Reshaping a minibinder for a starvation-inducible DNA-binding protein

The target is a starvation-inducible DNA-binding protein from Actinomycetes: MNAKTTSEVSGKDVAKVLQPVLVDLVGLAQNGKQLHWHVRGRYFLPVHERLDVVIDDAREFADTVAERLVALDVAADGRPATVATTTNLPEVAPGFTSDDKVVGAVVDQLDATIARARTAMEALETTDPVSQDIVIEALRALEKHRWMFAAQLG

The starting binder is a 63-residue helical miniprotein: GLEVEDMSDSTWAFVSRAMRKLYAEILEKLGLKSVVEHIHHPDFKKYADGAFDEAVELYEAAQ

Predicted complex (target, then binder):
């Protein structure tokens, strides 16, 4: 029995679960940057710098997810309007924000991103294991970030 | 001491800039490449608190 080739994978079925992951990763990067710009406090610099690591990972994983969809002949949609209307991420308050509140906001962003990515991971096990592997790698990084931020001011 | 919530925007700008410079010295002393690596250090709060306190002292001395 041979594994499915790329042309045999339903890109439409993969997109049902990967497109939501894409918009959450794009949103995470932008919400992370918003918090990165506005953090103040005695621990601002570690938080400020660690956010860039989260942002870089989110952008890299978003690119990988989008390119997987295109490889399956499905258009990805990461436009700002699409992200704003379809993301599961909670809103980020505007303005300058204390380091402890930024840490809490980052954990909330990560929790929402992780939750939908885990749903996608479960669905992809039978649909497209190659896409599942992409989501698993993202989840390992996101859950490590979540642990680091949750512990940082506690 | 002077707390962050009591700082004007210009005072915070001074203090945060000083903290960046002090952190560069801390990283060099500890042999670390970035502040991100410092977060994993068991004494990271001690060094962060020290950098903040020194930055406030530098601000007060410059007044």
């Amino acid at each position: 029995m041979n594994a499915k080739t790329t042309s045999e994978v339903s890109g439409k079925d993969v997109a049902k679960v990967l497109q939501p992951v894409l918009v959450d990763l794009v949103g995470l990067a932008q919400n992370g940057k918003q918090l990165h710009w506005h953090v103040r406090g005695r621990y601002f610099l570690p938080v400020h710098e660690r956010l860039d690591v989260v942002i870089d990972d989110a952008r890299e994983f978003a690119d990988t997810v989008a390119e997987r969809l295109v490889a399956l002949d499905v258009a990805a949609d990461g436009r700002p309007a699409t992200v704003a209307t379809t993301t599961n991420l909670p809103e980020v308050a505007p303005g300058f924000t204390s380091d402890d509140k930024v840490v809490g906001a980052v954990v909330d962003q990560l929790d929402a991103t992780i939750a939908r990515a885990r749903t996608a991971m479960e669905a992809l096990e039978t649909t497209d294991p190659v896409s599942q592997d992409i989501v698993i790698e993202a989840l390992r990084a996101l859950e490590k970030h979540r642990w680091m931020f949750a512990a940082q001011l506690g | 001491g002077l707390e962050v919530e009591d700082m004007s925007d210009s005072t915070w700008a001074f203090v945060s800039r000083a903290m960046r410079k002090l952190y560069a010295e801390i990283l060099e002393k500890l042999g670390l490449k970035s502040v991100v690596e410092h977060i994993h250090h068991p004494d990271f709060k001690k060094y962060a608190d020290g950098a903040f306190d020194e930055a406030v002292e530098l601000y007060e001395a410059a007044q």

The binder wraps around the target's Arg40 to Tyr43 loop and the helix that follows. Its first helix lies along target Phe44 and Leu45, its second covers Pro46, Glu49 and Arg50, and its third meets Arg42 and Tyr43. Charged pairs with both loop arginines accompany these largely nonpolar contacts.

Every structure and binding effect here comes from computation, not experiment. Mutations are always in the binder, and each design is compared with the baseline, the best design so far.

Problem: Val35 touches target Leu45, Pro46 and Glu49, binder Phe44 touches target Gln152, and Lys45 touches target Tyr43 and Leu153. Do Val35Leu, Phe44Tyr and Lys45Thr weaken the interaction?

Solution: Yes, the predicted interaction is far weaker, with no reliable placement of the binder. Leucine may crowd a site that fits valine, but any of the three could be responsible.

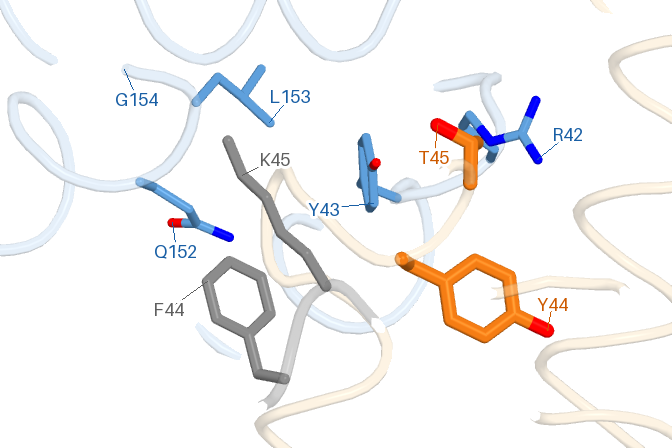
Lys45Thr and Phe44Tyr overlaid on the baseline's pose near target Tyr43, Gln152 and Leu153, with old side chains gray, new ones orange and target residues blue. Only one of the repeated predictions is pictured each time, with dashes for its possible hydrogen bonds; the text counts only contacts that most of the models share.

Problem: Val4 rests against target Arg40 and Gly41, His40 against target Met148, and Phe52 against target Arg42. Do Val4Glu, His40Gln and Phe52Tyr hurt or help?

Solution: They hurt predicted binding. Glu4 gains a salt bridge and a backbone hydrogen bond to target Arg42 but leaves Arg40. Gln40 only grazes Met148, while Tyr52 stays against Arg42. The new polar bonds apparently cannot repay the lost packing.

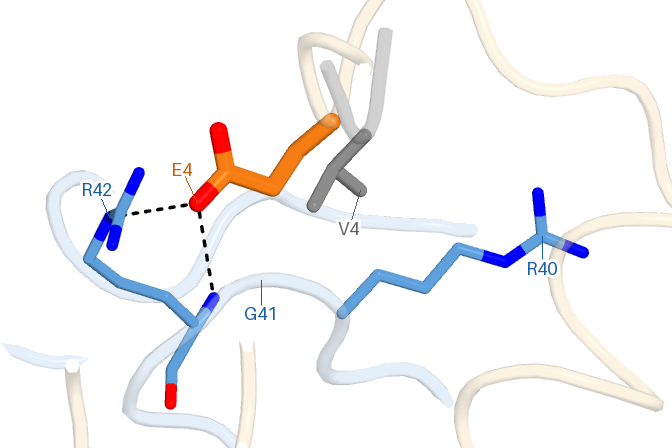
Val4Glu beside target Arg40, Gly41 and Arg42.

Problem: Ser8 has no lasting target contact, His40 meets target Met148, and Lys45 meets target Tyr43 and Leu153. Do Ser8Asp, His40Lys and Lys45Tyr raise, lower or preserve binding?

Solution: They raise predicted binding, and this becomes the baseline. Asp8 and Lys40 sit clear of the target, Tyr45 lies against target Tyr43, and the Val36 backbone gains a hydrogen bond to target Arg50. Ring against ring is a plausible benefit, though untested alone.

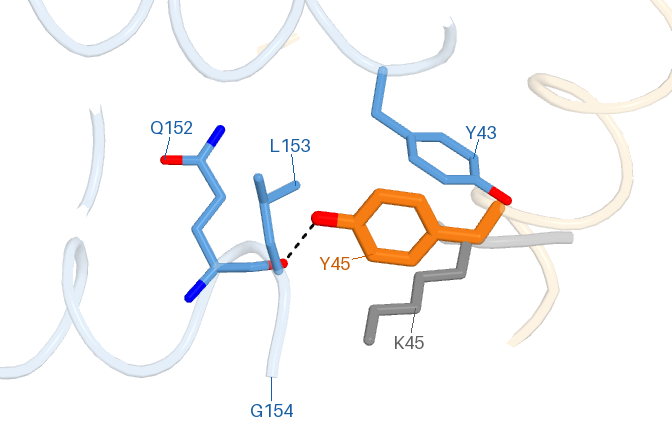
Lys45Tyr near target Tyr43, Gln152 and Leu153.

Problem: Val4 touches target Gly41, while Tyr45 and Ala48 both touch target Tyr43. Do Val4Gly, Tyr45Leu and Ala48Arg improve complementarity?

Solution: No, predicted binding is much worse, and the binder finds no convincing position. A long arginine may not fit where alanine did, though the lost ring and valine could also matter.

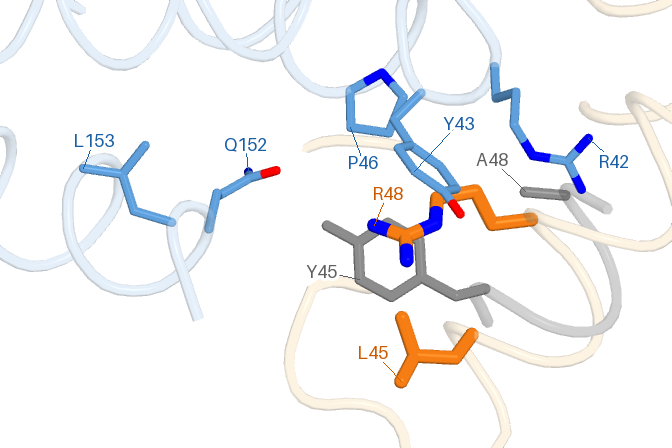
Ala48Arg and Tyr45Leu near target Arg42, Tyr43 and Pro46.

Problem: Val36 contacts target Glu49 and Arg50, Ile39 brushes target Met148, and Ala48 meets target Tyr43. Do Val36Ile, Ile39Glu and Ala48Gly weaken the interaction?

Solution: Yes, it weakens in the model. Glu39 pairs with target Arg50, but Ile36 keeps only Glu49, and both Gly48 and Tyr45 lose target Tyr43. Uncovering that ring may cost more than the salt bridge earns.

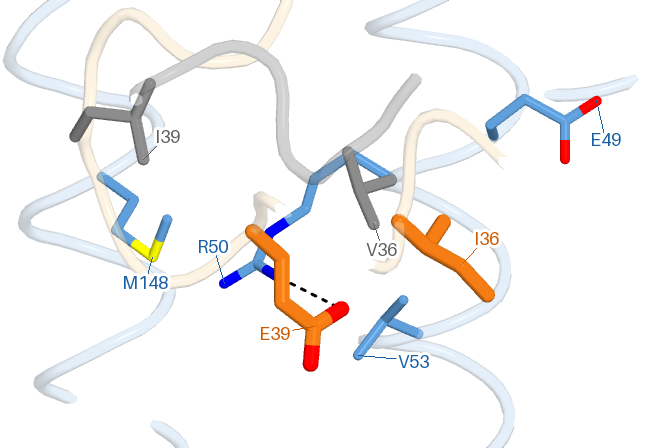
Val36Ile and Ile39Glu near target Glu49, Arg50, Val53 and Met148.

Problem: Tyr45 lies against target Tyr43. Does Tyr45Trp hurt or help?

Solution: It helps predicted binding and joins the baseline. Tryptophan keeps target Tyr43 and also reaches Pro46 and Leu153, so its larger ring probably covers more of this nonpolar patch.

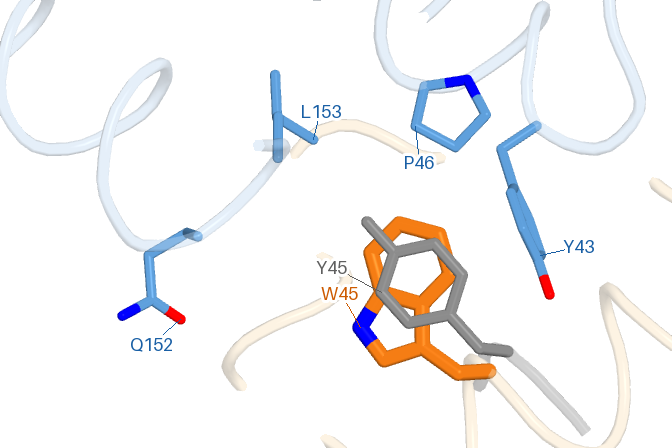
Tyr45Trp among target Tyr43, Pro46, Gln152 and Leu153.

Problem: Glu28 and Lys29 make no lasting target contact, while Trp45 spans target Tyr43, Pro46 and Leu153. Do Glu28Ala, Lys29Glu and Trp45Tyr raise, lower or preserve binding?

Solution: They lower predicted binding sharply. Ala28 and Glu29 remain off the interface, Tyr45 keeps only target Tyr43, and Val36 loses its backbone bond to target Arg50. These contacts may not explain so large a drop.

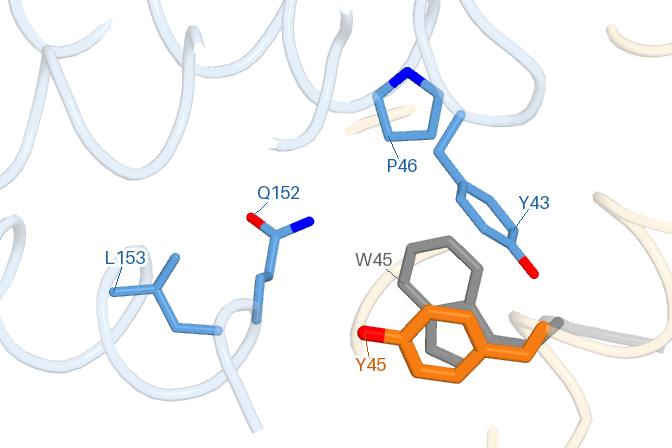
Trp45Tyr with target Tyr43, Pro46, Gln152 and Leu153.

Problem: Asp9 forms a salt bridge with target Arg40. Does Asp9Glu improve complementarity?

Solution: No, predicted binding is about the same, so Asp9 stays. Glutamate keeps the bridge and also touches target Phe96. Either length of acid seems to serve.

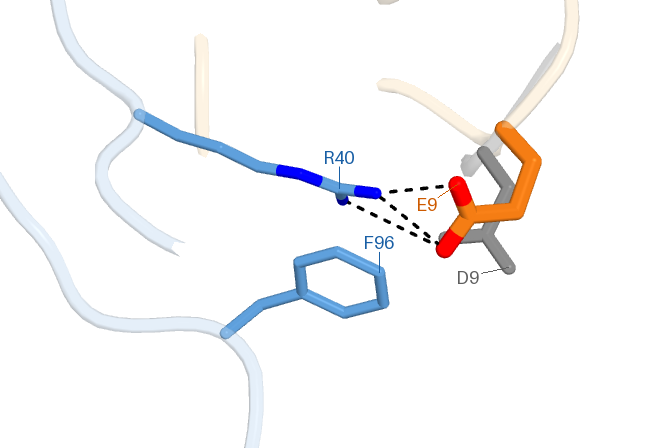
Asp9Glu with target Arg40 and Phe96.

Problem: Met19, in the first helix, leans on target Phe44. Does Met19Gln weaken the interaction?

Solution: Yes, greatly, in a prediction that yields no dependable complex. Glutamine is similar in size but polar, which suggests the target's ring needs a greasy neighbor.

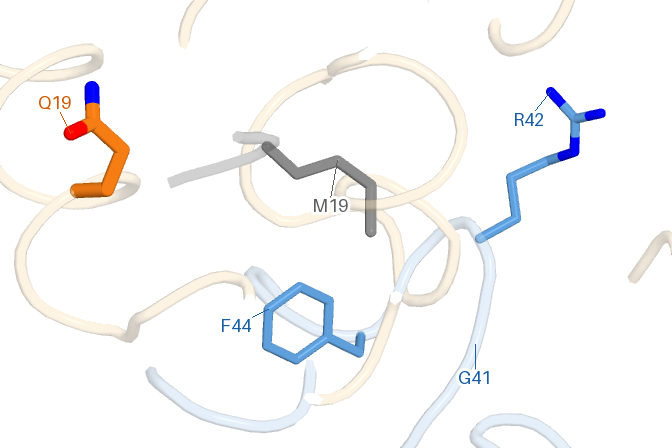
Met19Gln overlaid on the baseline's pose near target Gly41, Arg42 and Phe44.

Problem: Asp9 pairs with target Arg40, Tyr23 covers target Leu45 and Pro46, and His38 touches target Leu153. Do Asp9Ala, Tyr23Ile and His38Phe hurt or help?

Solution: They hurt predicted binding badly. Ala9 and Phe38 lose touch with the target, and both Ile23 and Trp45 let go of target Pro46, although Ile39 picks it up. The missing salt bridge and aromatic cover are likely contributors.

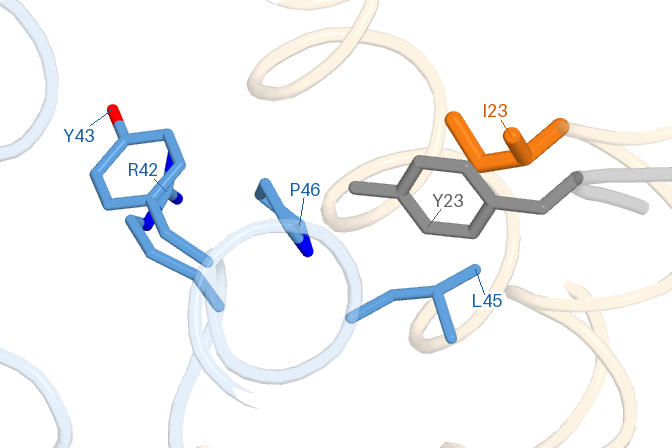
Tyr23Ile near target Tyr43, Leu45 and Pro46.

Problem: Val4 meets target Arg40 and Gly41, Ile39 meets target Trp147 and Gln152, and Phe52 meets target Arg42. Do Val4Ala, Ile39Val and Phe52Leu raise, lower or preserve binding?

Solution: They lower predicted binding steeply, leaving the binder's position uncertain. Each mutation shrinks a nonpolar side chain, so together they may leave the interface underfilled.

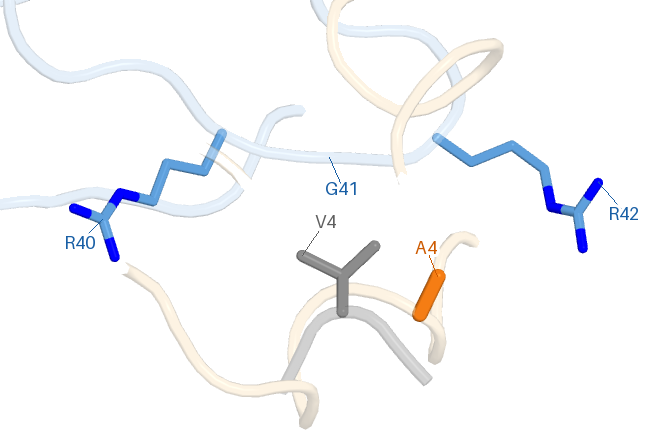
Val4Ala overlaid on the baseline's pose near target Arg40, Gly41 and Arg42.

Problem: Arg20 lies along target Phe44 and Leu45 and hydrogen bonds to His48. Does Arg20Gln improve complementarity?

Solution: No, predicted binding is much worse. Gln20 keeps both nonpolar contacts but misses target His48, while binder Asp49 gains a backbone bond to target Arg42. Arginine's reach or charge probably matters here.

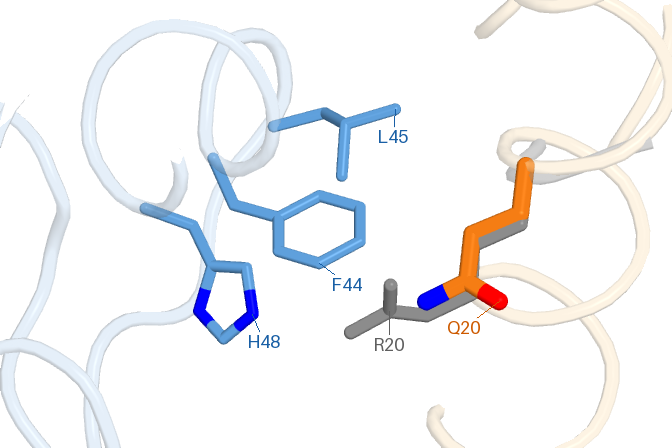
Arg20Gln beside target Phe44, Leu45 and His48.

Problem: Val4 touches target Arg40 and Gly41, Arg20 touches target Phe44, Leu45 and His48, and Phe52 touches target Arg42. Do Val4Pro, Arg20Met and Phe52Leu weaken the interaction?

Solution: Yes, the modelled interaction is far weaker. Pro4 keeps only Gly41 and Met20 only Leu45. Leu52 still meets Arg42, but binder Asp49 loses its salt bridge there, and both it and Ala48 stop resting against target Tyr43. The grip on the loop seems to loosen.

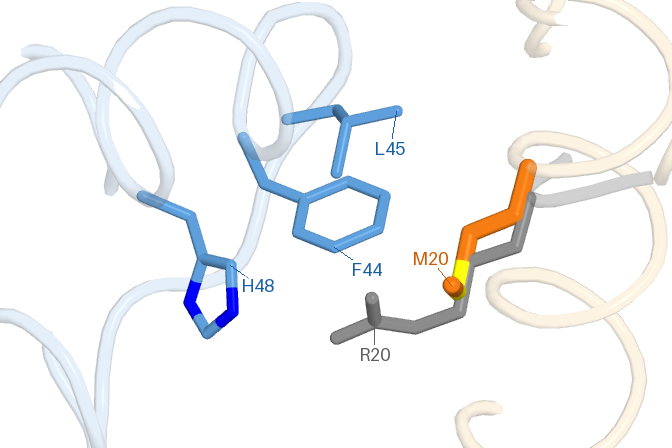
Arg20Met beside target Phe44, Leu45 and His48.

Problem: Phe52, in the third helix, rests against target Arg42. Does Phe52Asp hurt or help?

Solution: It hurts predicted binding severely, and no trustworthy arrangement emerges. An acid sounds like a natural partner for arginine, but binder Asp49 and Asp53 already fill that role. The ring probably supplies a broad surface that aspartate cannot.

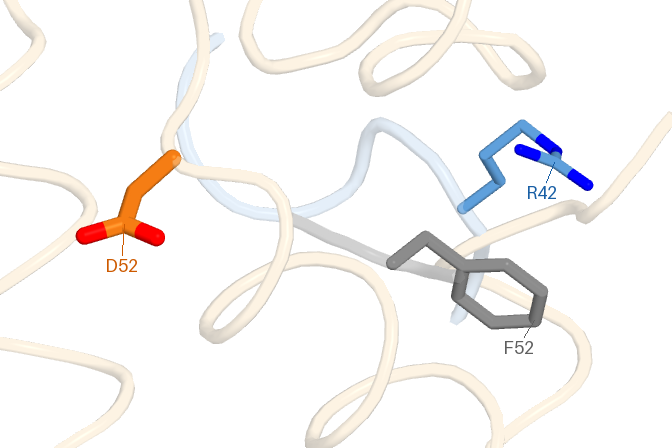
Phe52Asp overlaid on the baseline's pose beside target Arg42.

Problem: Met19 sits against target Phe44. Does Met19Glu raise, lower or preserve binding?

Solution: It lowers predicted binding drastically, with no settled pose. As with glutamine, a polar tip seems unsuited to the ring, and burying a charge would add to the cost.

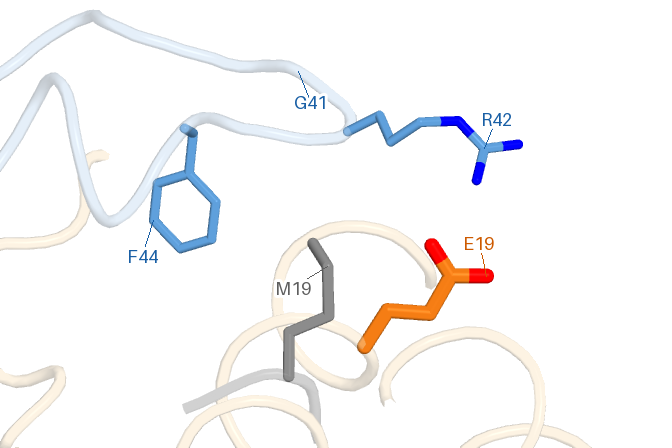
Met19Glu overlaid on the baseline's pose near target Gly41, Arg42 and Phe44.

Problem: Trp12 covers target Arg40, Gly41 and Phe44. Asp49 and Asp53 pair with target Arg42, and Asp49 also hydrogen bonds to target Tyr43. Do Trp12Tyr, Asp49Trp and Asp53Glu improve complementarity?

Solution: No, predicted binding is far worse, and the complex cannot be placed reliably. Tryptophan cannot reproduce aspartate's charge pairing, a likely problem, though the other mutations may contribute.

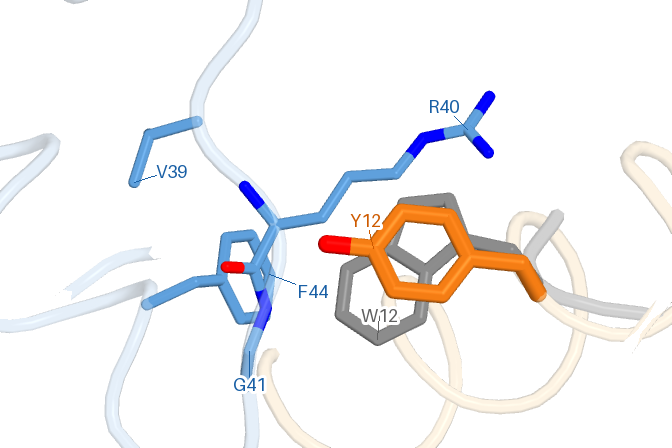
Trp12Tyr overlaid on the baseline's pose near target Arg40, Gly41 and Phe44.

Problem: Glu28 sits off the interface, His38 touches target Leu153, and Trp45 spans target Tyr43, Pro46 and Leu153. Do Glu28Ala, His38Leu and Trp45Tyr weaken the interaction?

Solution: No, the predicted interaction tightens, making this the baseline. Ala28 and Leu38 have no lasting target contact, but Tyr45 keeps target Tyr43 and hydrogen bonds to the Gln152 backbone. Val36 gains target Val53, and Ile39 gains Pro46 and Arg50, although the hydrogen bonds from Arg20 and Val36 disappear. Glu28Ala and Trp45Tyr fared poorly alongside Lys29Glu, so context matters, and Leu38 may help by resettling the second helix.

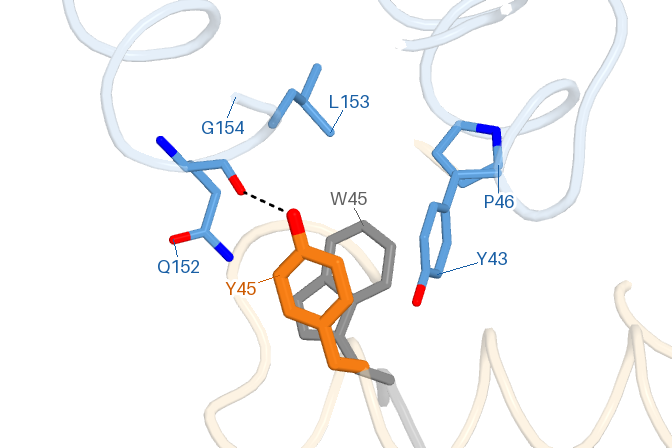
Trp45Tyr near target Tyr43, Gln152, Leu153 and Gly154.

Problem: Tyr23 and Val35 share target Leu45 and Pro46, Val35 also meets target Glu49, and Phe52 meets target Arg42. Do Tyr23Leu, Val35His and Phe52Leu hurt or help?

Solution: They hurt predicted binding heavily, leaving no credible pose. Removing two rings and putting a polar residue against a nonpolar ridge could each disturb the fit.

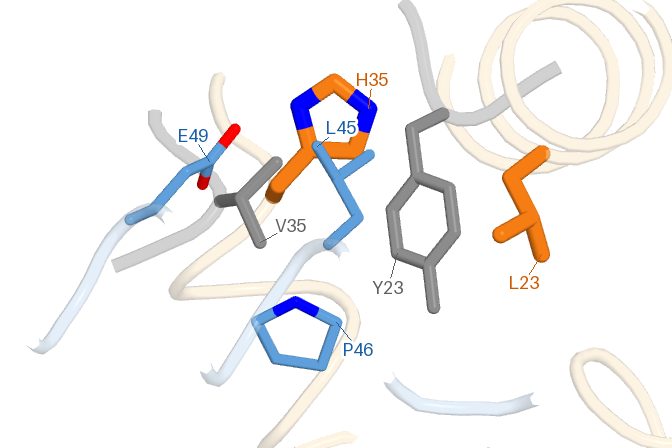
Val35His and Tyr23Leu near target Leu45, Pro46 and Glu49.

Problem: Arg20 touches target Phe44 and Leu45, Tyr23 covers target Leu45 and Pro46, and Lys40 has no lasting contact. Do Arg20Gln, Tyr23Arg and Lys40Arg raise, lower or preserve binding?

Solution: They lower predicted binding substantially. Arg23 forms a salt bridge with target Glu49, but Gln20 keeps only Phe44, Val35 loses its contacts, and binder Arg40 approaches the like-charged target Lys144. Exposing target Leu45 probably outweighs the new charge pair.

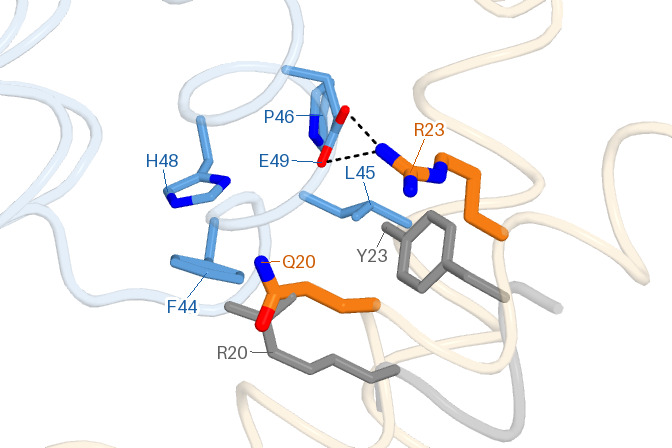
Arg20Gln and Tyr23Arg near target Phe44, Leu45, Pro46 and Glu49.

The best design overall carries Ser8Asp, Glu28Ala, His38Leu, His40Lys and Lys45Tyr. It has a confidently modelled interface and is predicted to bind far better than the start: GLEVEDMDDSTWAFVSRAMRKLYAEILAKLGLKSVVELIKHPDFYKYADGAFDEAVELYEAAQ

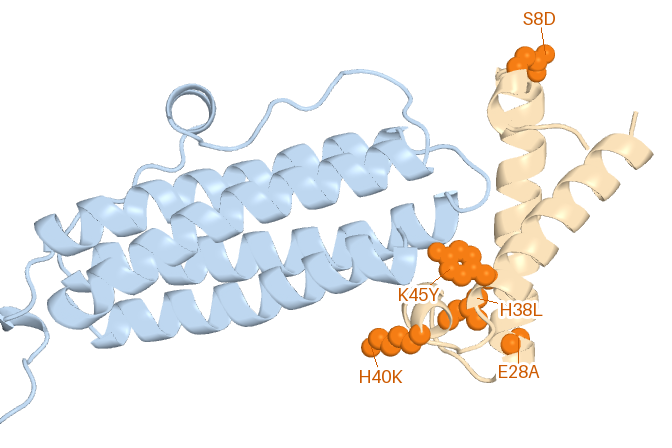
The final complex, with the target pale blue, the binder pale orange and side chains that differ from the start as orange spheres.

What does this target want? The predictions favor nonpolar cover over its Phe44, Leu45 and Pro46, supplied by binder Trp12, Met19, Tyr23 and Val35, with Val36 and Ile39 extending along the target helix. Single mutations give the clearest support to Met19, Arg20 and Phe52. Arg20 may contribute more than its bond to target His48, which the final design lacks.

Around the target's loop, the predictions favor an acid at binder position 9 for Arg40, and Phe52 with Asp49 and Asp53 for Arg42. Target Tyr43 suits a small Ala48 and an aromatic at binder position 45, either tryptophan or tyrosine depending on the surrounding sequence. The predictions argue against polar residues at binder position 19, against shrinking several contact residues together, and against trading close packing for a salt bridge.